The target was an acyltransferase from Cyanobacteriota.

Target sequence: MPCSEKIEFTHLPLAVYREIAAHLRQVEGVEVNLIPQSSPEFDYHQSQIAGLSLNWEDNSCDESRQRVEQILAYYRDRYSVV

Starting antibody Fv, numbered sequentially along each chain: VH: QVQLVQSGAEVKKPGASVKVSCKAFGYIFLDHSLHWVRQAPGQGLEWVGWIDTFLGITRYAQKFQGRVTMTRDTSISTAYMELSRLRSDDTAVYYCARRDYDKGGAFGSWGQGTMVTVSS VL: DIQMTQSPSSVSASVGDRVTIACQASQYIGLKLNWYQQRPGKAPQLLIYKASNLQSGVPSRFSGSGSGTDFTLTINSLQPEDFATYYCQQSKSLPRTFGGGTKLEIK

Predicted complex (target, then binder):
């Protein structure tokens, strides 16, 4: 069954979001998209990206979900999260 | 511009090991996983396994489990496949291929292949 | 594992002919079906990805169709350089699995 997740980090640059997305895209059974910032107020301390969208395919295996968590843990250890 | 360049042909005796290299050019190595596929003479394509280039996590086809090891060296953008306890039916061309996320996980780029011959 | 059944195993045709190759998956794979061309002594090359999308540099006489479990590769107006073996492959899951191949011989 399809499942959707949103991943947010505090004050993360666009380049770092692109890096995270590229690593997550190596994982089988997940579709990864950047979520554009939708705030009408300009904030030069925020990236143009509000987060990452993960959409899991039906019958995604536990191994794939563990791999996503390993990748995210690497970045959570280095950057603030929401 | 993506290019995968593999090491040269190998001749081995039964029971030996072989290590094939696959050097990547023209893209960010850490962004794309690599798969290994073999083809015995006159036969079809058989998936051997894959490696995630960021964390180095692997998965192997069941028939190779315990005999194959896939690694990579990110400093030189190179992946490796080592097959041990070789048998004559391991004689094949071994290919590395890049998984293209944008193409639904298709293999968009292939190495030129490495012939491994196992004979007594 | 998802098994891929490809037919025919070989076909003989003339330049200018239309050739159709079928591929069937043992389970639902949606659009995650790819086609490769392998010329003698060469590595496979991607022709079609996600069932119907032509890879860059592939001539428009190649087309793919299908979804779910049943897929077709079509070569319109066959050319001499199309002498090769064609493989379908599913990219839905691991292990990746290939059809048995179709050898195209040009008369």
């Amino acid at each position: 069954m399809p499942c959707s997740e949103k991943i947010e980090f505090t004050h993360l640059p666009l380049a770092v979001y692109r890096e995270i997305a590229a690593h997550l895209r190596q994982v089988e059974g997940v579709e990864v998209n950047l979520i554009p910032q939708s705030s009408p107020e300009f904030d030069y301390h925020q990236s143009q990206i509000a987060g990452l969208s993960l959409n899991w395919e039906d019958n995604s295996c536990d191994e794939s979900r563990q791999r996503v968590e390993q990748i995210l843990a690497y970045y959570r250890d280095r950057y603030s999260v929401v | 511009q993506v290019q995968l360049v593999q090491s040269g042909a190998e001749v081995k005796k039964p029971g030996a090991s072989v290590k094939v290299s696959c050097k990547a050019f023209g893209y960010i190595f850490l962004d794309h996983s690599l798969h290994w596929v073999r083809q015995a003479p006159g036969q079809g394509l058989e998936w051997v396994g894959w490696i995630d280039t960021f964390l180095g996590i692997t998965r192997y086809a069941q028939k190779f489990q315990g005999r194959v090891t896939m690694t990579r060296d990110t400093s030189i953008s190179t992946a490796y496949m080592e097959l041990s306890r070789l048998r004559s039916d391991d004689t094949a061309v071994y290919y590395c291929a890049r998984r293209d996320y944008d193409k639904g996980g298709a293999f968009g780029s292939w190495g030129q292949g490495t012939m491994v011959t196992v004979s007594s | 594992d998802i098994q891929m059944t490809q037919s025919p195993s070989s076909v003989s045709a003339s330049v200018g002919d239309r050739v159709t190759i079928a591929c069937q998956a043992s389970q639902y794979i949606g659009l995650k079906l790819n086609w490769y061309q392998q010329r003698p002594g060469k590595a496979p090359q991607l022709l079609i990805y996600k069932a119907s999308n032509l890879q860059s540099g592939v001539p428009s006489r190649f087309s793919g169709s299908g979804s779910g479990t049943d897929f077709t590769l079509t070569i319109n107006s066959l050319q001499p350089e199309d002498f090769a073996t064609y493989y379908c492959q599913q990219s839905k899951s691991l292990p990746r699995t290939f059809g048995g191949g179709t050898k195209l011989e040009i008369k």

All structures and binding effects described here came from computational prediction, not from laboratory measurement.

## Step 1: heavy F54→N

What heavy F54→N did to predicted binding was weaken it. In the parent, meaning the best design so far, this CDR-H2 phenylalanine lay against target H23, I71, Y74 and Y75. Asparagine is smaller and polar, and probably suited that largely hydrophobic patch poorly, but the variant could not be placed reliably enough to tell. F54 stayed.

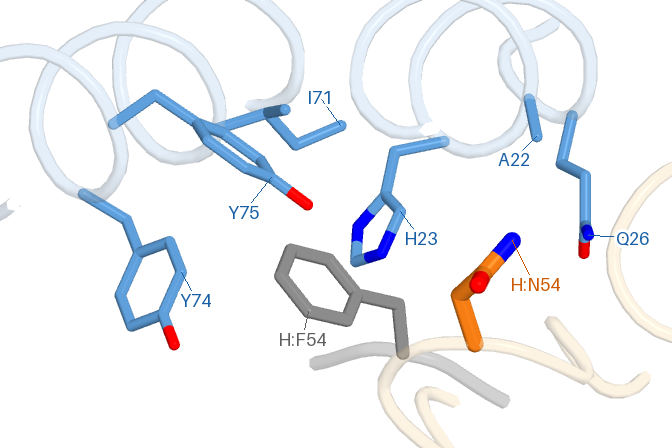
Heavy F54→N near target H23, I71, Y74 and Y75, with the old side chain gray, the new one orange and target residues blue. In every panel, a dashed line is a polar contact in that particular model; the text goes by what most predictions agree on, which may be fewer bonds.

## Step 2: heavy F54→E

Per the predictions, heavy F54→E appeared to compromise binding severely. Again no trustworthy pose emerged. Burying a charge where the ring had been would be costly, which may explain why glutamate fared worse than neutral asparagine.

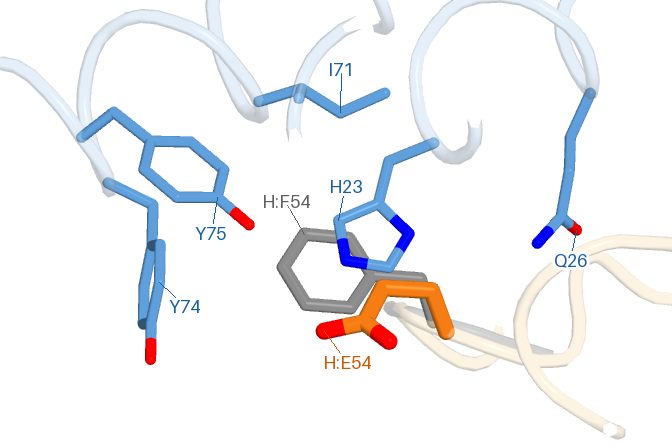
Heavy F54→E, overlaid on the parent's pose, beside target H23, I71, Y74 and Y75.

## Step 3: heavy D52→N

It seemed that the heavy D52→N variant, as modelled, bound more strongly than the parent. The CDR-H2 aspartate had only grazed target Q26 and R67. Asparagine settled against Q26, and nearby heavy L55 gained contact with target R67. Removing the charge while keeping the size probably let the loop sit closer. This variant became the parent.

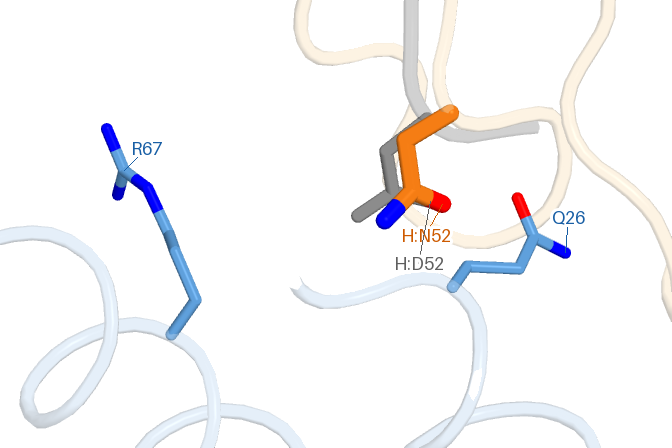
Heavy D52→N with target Q26 and R67.

## Step 4: heavy A106→G

What heavy A106→G did to computed binding was strengthen it. Neither residue at this CDR-H3 position made lasting contact with the target, so the contacts did not explain the gain. Glycine's backbone freedom may have helped the loop take a favorable shape. The edit was carried forward.

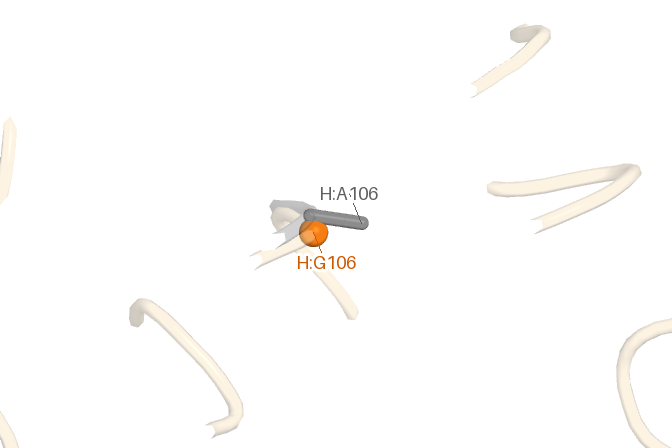
Heavy A106→G, with no target residue near enough to be drawn.

## Step 5: heavy R59→S

According to the model, heavy R59→S appeared to weaken binding greatly. The CDR-H2 arginine had formed a salt bridge with target E63, whereas serine offered it only a hydrogen bond. Losing the charge pairing may have contributed, though one substitution could not establish that the bridge was essential. The parent kept R59.

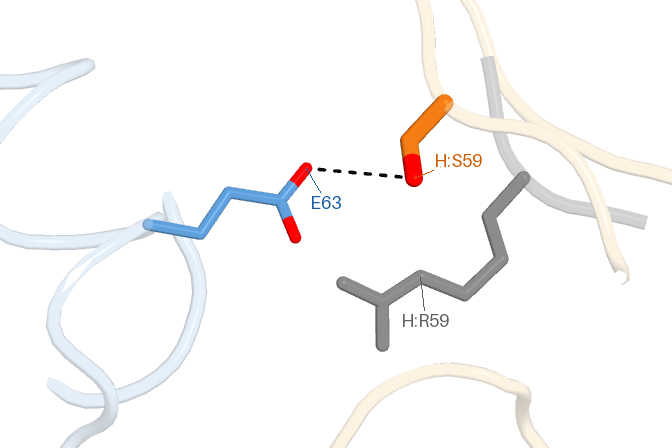
Heavy R59→S beside target E63.

## Step 6: heavy G105→Y

The heavy G105→Y variant was predicted to bind about as strongly as the parent. The CDR-H3 glycine had no stable contact, while tyrosine rested against target E28 and hydrogen-bonded to the backbone of target V30. Added contacts need not bring a net gain: lost flexibility or the cost of displacing water may have offset these. The edit was not kept.

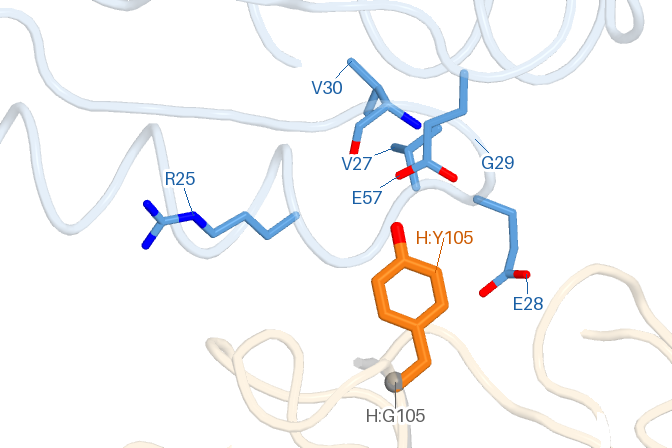
Heavy G105→Y near target R25, E28, V30 and E57.

## Step 7: heavy F54→Y

What heavy F54→Y did to predicted binding was weaken it sharply. The parent's ring touched target H23, I71 and Y74, and the variant had no reliable pose. Tyrosine adds only a hydroxyl, so the site may have lacked room or a partner for that group. With asparagine and glutamate, this suggested a preference for a wholly nonpolar ring, and F54 remained.

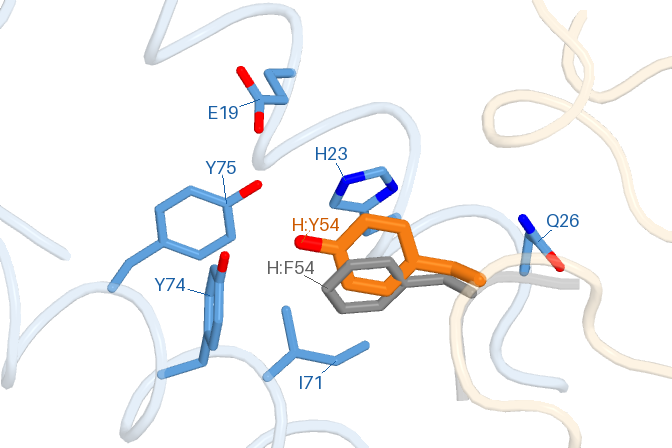
Heavy F54→Y, overlaid on the parent's pose, among target H23, I71, Y74 and Y75.

## Step 8: heavy D31→Y/I57→V

Per the calculations, heavy D31→Y/I57→V appeared to boost binding. In CDR-H1, aspartate had touched only target A22, whereas tyrosine spread across E19, A22 and H23 on that helix. In CDR-H2, valine preserved isoleucine's contact with target R67. Light K92 also gained a backbone hydrogen bond to target N59.

Broader helix coverage and the removal of a negative charge near target E19 were plausible benefits, but neither edit was tested alone, so neither could take the credit. Both entered the parent.

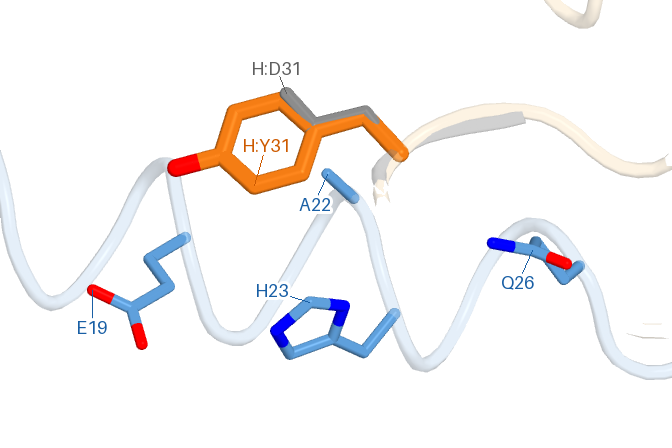
Heavy D31→Y with target E19, A22, H23 and Q26.

## Step 9: heavy R99→E

It seemed from the model that the heavy R99→E variant bound less strongly than the parent. The CDR-H3 arginine had hydrogen-bonded to the backbone of target R25 and formed a salt bridge with target E28. Glutamate did neither and probably repelled E28. Light R96 also lost its bridge to that residue, and light K92 its bond to target N59. A new bridge from heavy R59 to target E28 did not compensate, and the edit was dropped.

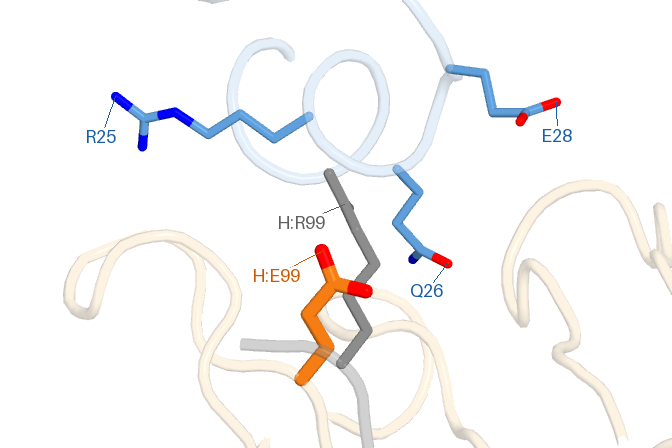
Heavy R99→E near target R25, Q26 and E28.

## Step 10: heavy R99→A/light S93→N

The effect of heavy R99→A/light S93→N on computed binding was to weaken it. Alanine lost both of arginine's contacts, and the bridge from heavy R59 to target E63 also disappeared. In CDR-L3, asparagine hydrogen-bonded to target N59, which serine had only brushed. The previous step made the missing arginine a plausible cause, although this pair did not isolate it. Neither edit was retained.

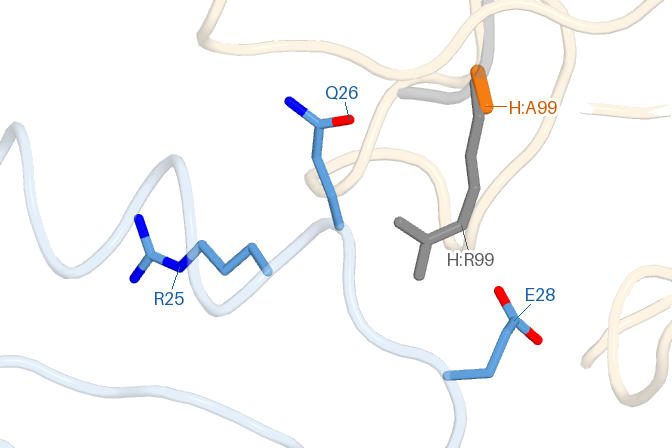
Heavy R99→A near target R25, Q26 and E28.

## Step 11: heavy Y101→G

Per the predictions, heavy Y101→G appeared to compromise binding heavily. The CDR-H3 tyrosine had leaned on target R25 and hydrogen-bonded to the backbone of target V32, in a strand. Glycine, lacking a side chain, supplied neither contact, which probably accounted for much of the loss. The bond from light K92 to target N59 vanished too. Y101 stayed.

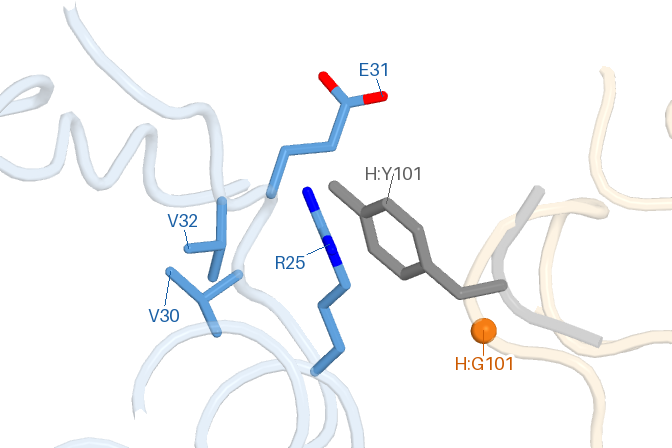
Heavy Y101→G with target R25, V30, E31 and V32.

## Step 12: heavy T53→Y

The heavy T53→Y variant seemed, in the model, to bind far less strongly than the parent. The CDR-H2 threonine had held target Q26 through both backbone and side-chain hydrogen bonds, while tyrosine scarcely met it. Heavy S33 also lost its hold on Q26, and heavy L30 its backbone bond to target H23, although heavy Y31 gained one to Q26. The bulky ring probably disrupted a closely fitted network. The edit was discarded.

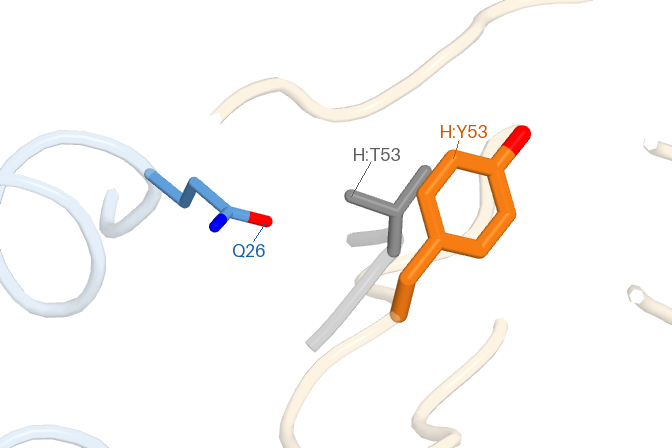
Heavy T53→Y beside target Q26.

## Step 13: heavy I51→L/N52→S

What heavy I51→L/N52→S did to modelled binding was weaken it. Leucine lost isoleucine's faint contact with target Q26, and serine replaced asparagine's packing there with a hydrogen bond. Backbone bonds from heavy S33 to target Q26 and from light K92 to target N59 were lost. The pair may have loosened the fit around Q26, but the edits' shares could not be separated. The parent was unchanged.

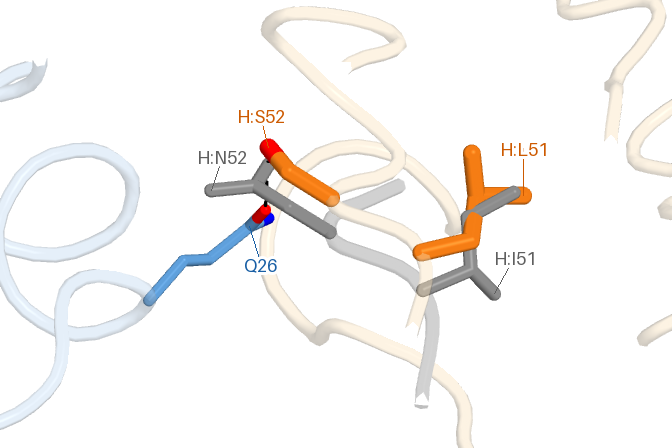
Heavy I51→L/N52→S beside target Q26.

## Step 14: heavy R59→N/light S93→Q

According to the calculations, heavy R59→N/light S93→Q appeared to be neutral. Asparagine gave up the salt bridge to target E63. Glutamine turned serine's marginal contact with target N59 into a hydrogen bond, while light K92 lost its own bond there.

Given the large predicted loss with heavy R59→S, either glutamine compensated or serine had been harmful for reasons beyond the missing bridge. The pair was not adopted.

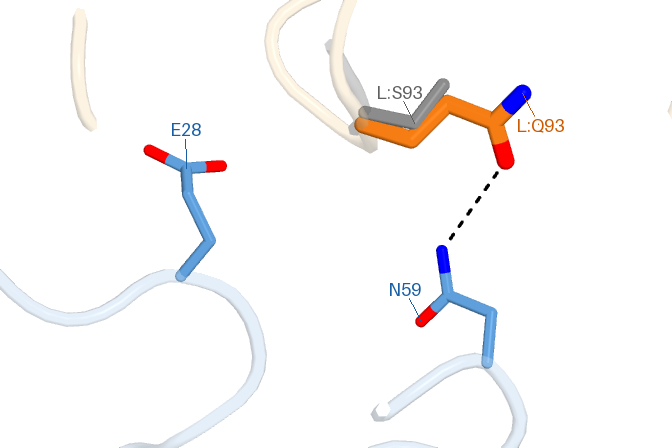
Light S93→Q near target E28 and N59.

## Step 15: heavy Y101→F

It seemed that the heavy Y101→F variant, as predicted, bound less strongly than the parent. Phenylalanine still lay against target R25 but lacked the hydroxyl to bond with the backbone of target V32. The loss was milder than with glycine, suggesting that ring and hydroxyl both contributed. Tyrosine was retained.

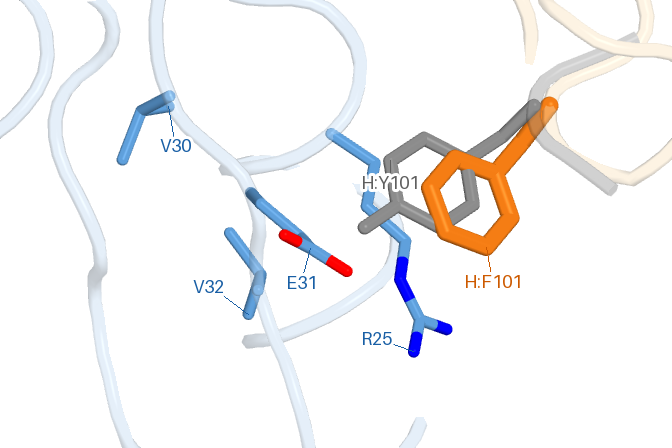
Heavy Y101→F with target R25, V30, E31 and V32.

## The resulting design

The best design was the one from step 8, carrying heavy D31→Y/D52→N/I57→V/A106→G and an unchanged light chain. Its predicted binding was far stronger than the starting antibody's, and its interface was modelled with confidence.

Final sequence: VH: QVQLVQSGAEVKKPGASVKVSCKAFGYIFLYHSLHWVRQAPGQGLEWVGWINTFLGVTRYAQKFQGRVTMTRDTSISTAYMELSRLRSDDTAVYYCARRDYDKGGGFGSWGQGTMVTVSS VL: DIQMTQSPSSVSASVGDRVTIACQASQYIGLKLNWYQQRPGKAPQLLIYKASNLQSGVPSRFSGSGSGTDFTLTINSLQPEDFATYYCQQSKSLPRTFGGGTKLEIK

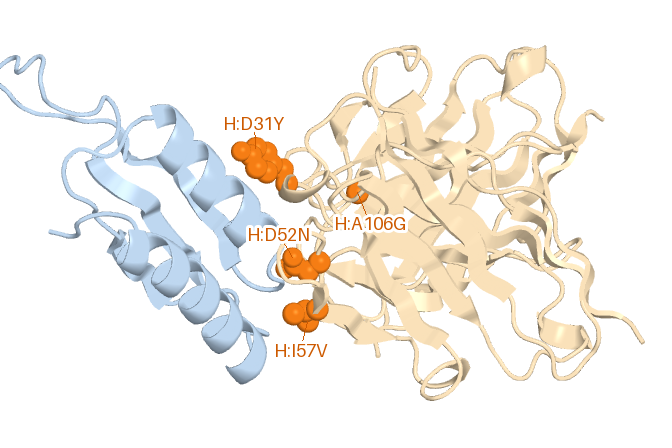
The whole final complex, with the target pale blue, the antibody pale orange and side chains that differ from the start as orange spheres.

## What the target wanted

The predictions favored a close polar fit around target Q26, built from the backbones of heavy L30 and S33, a compact threonine at heavy 53 and a neutral amide at heavy 52. On the target's helices, they favored phenylalanine at heavy 54 against H23 and I71, and aliphatic side chains at heavy 55 and 57 against R67. Heavy Y31 was favored together with V57, and glycine at heavy 106 helped without a steady contact.

Target E28 was best matched by the positive charges of heavy R99 and light R96, with light L94 alongside. Heavy 101 called for tyrosine, to engage both target R25 and the V32 backbone. Further salt bridges joined light K32 to target E57, which went untested, and heavy R59 to target E63, where the evidence was mixed.

The predictions argued against polar groups at heavy 54, a bulky ring at heavy 53, serine at heavy 59, removing the arginine at heavy 99 and trimming heavy Y101. They also showed that a new hydrogen bond did not by itself guarantee stronger computed binding.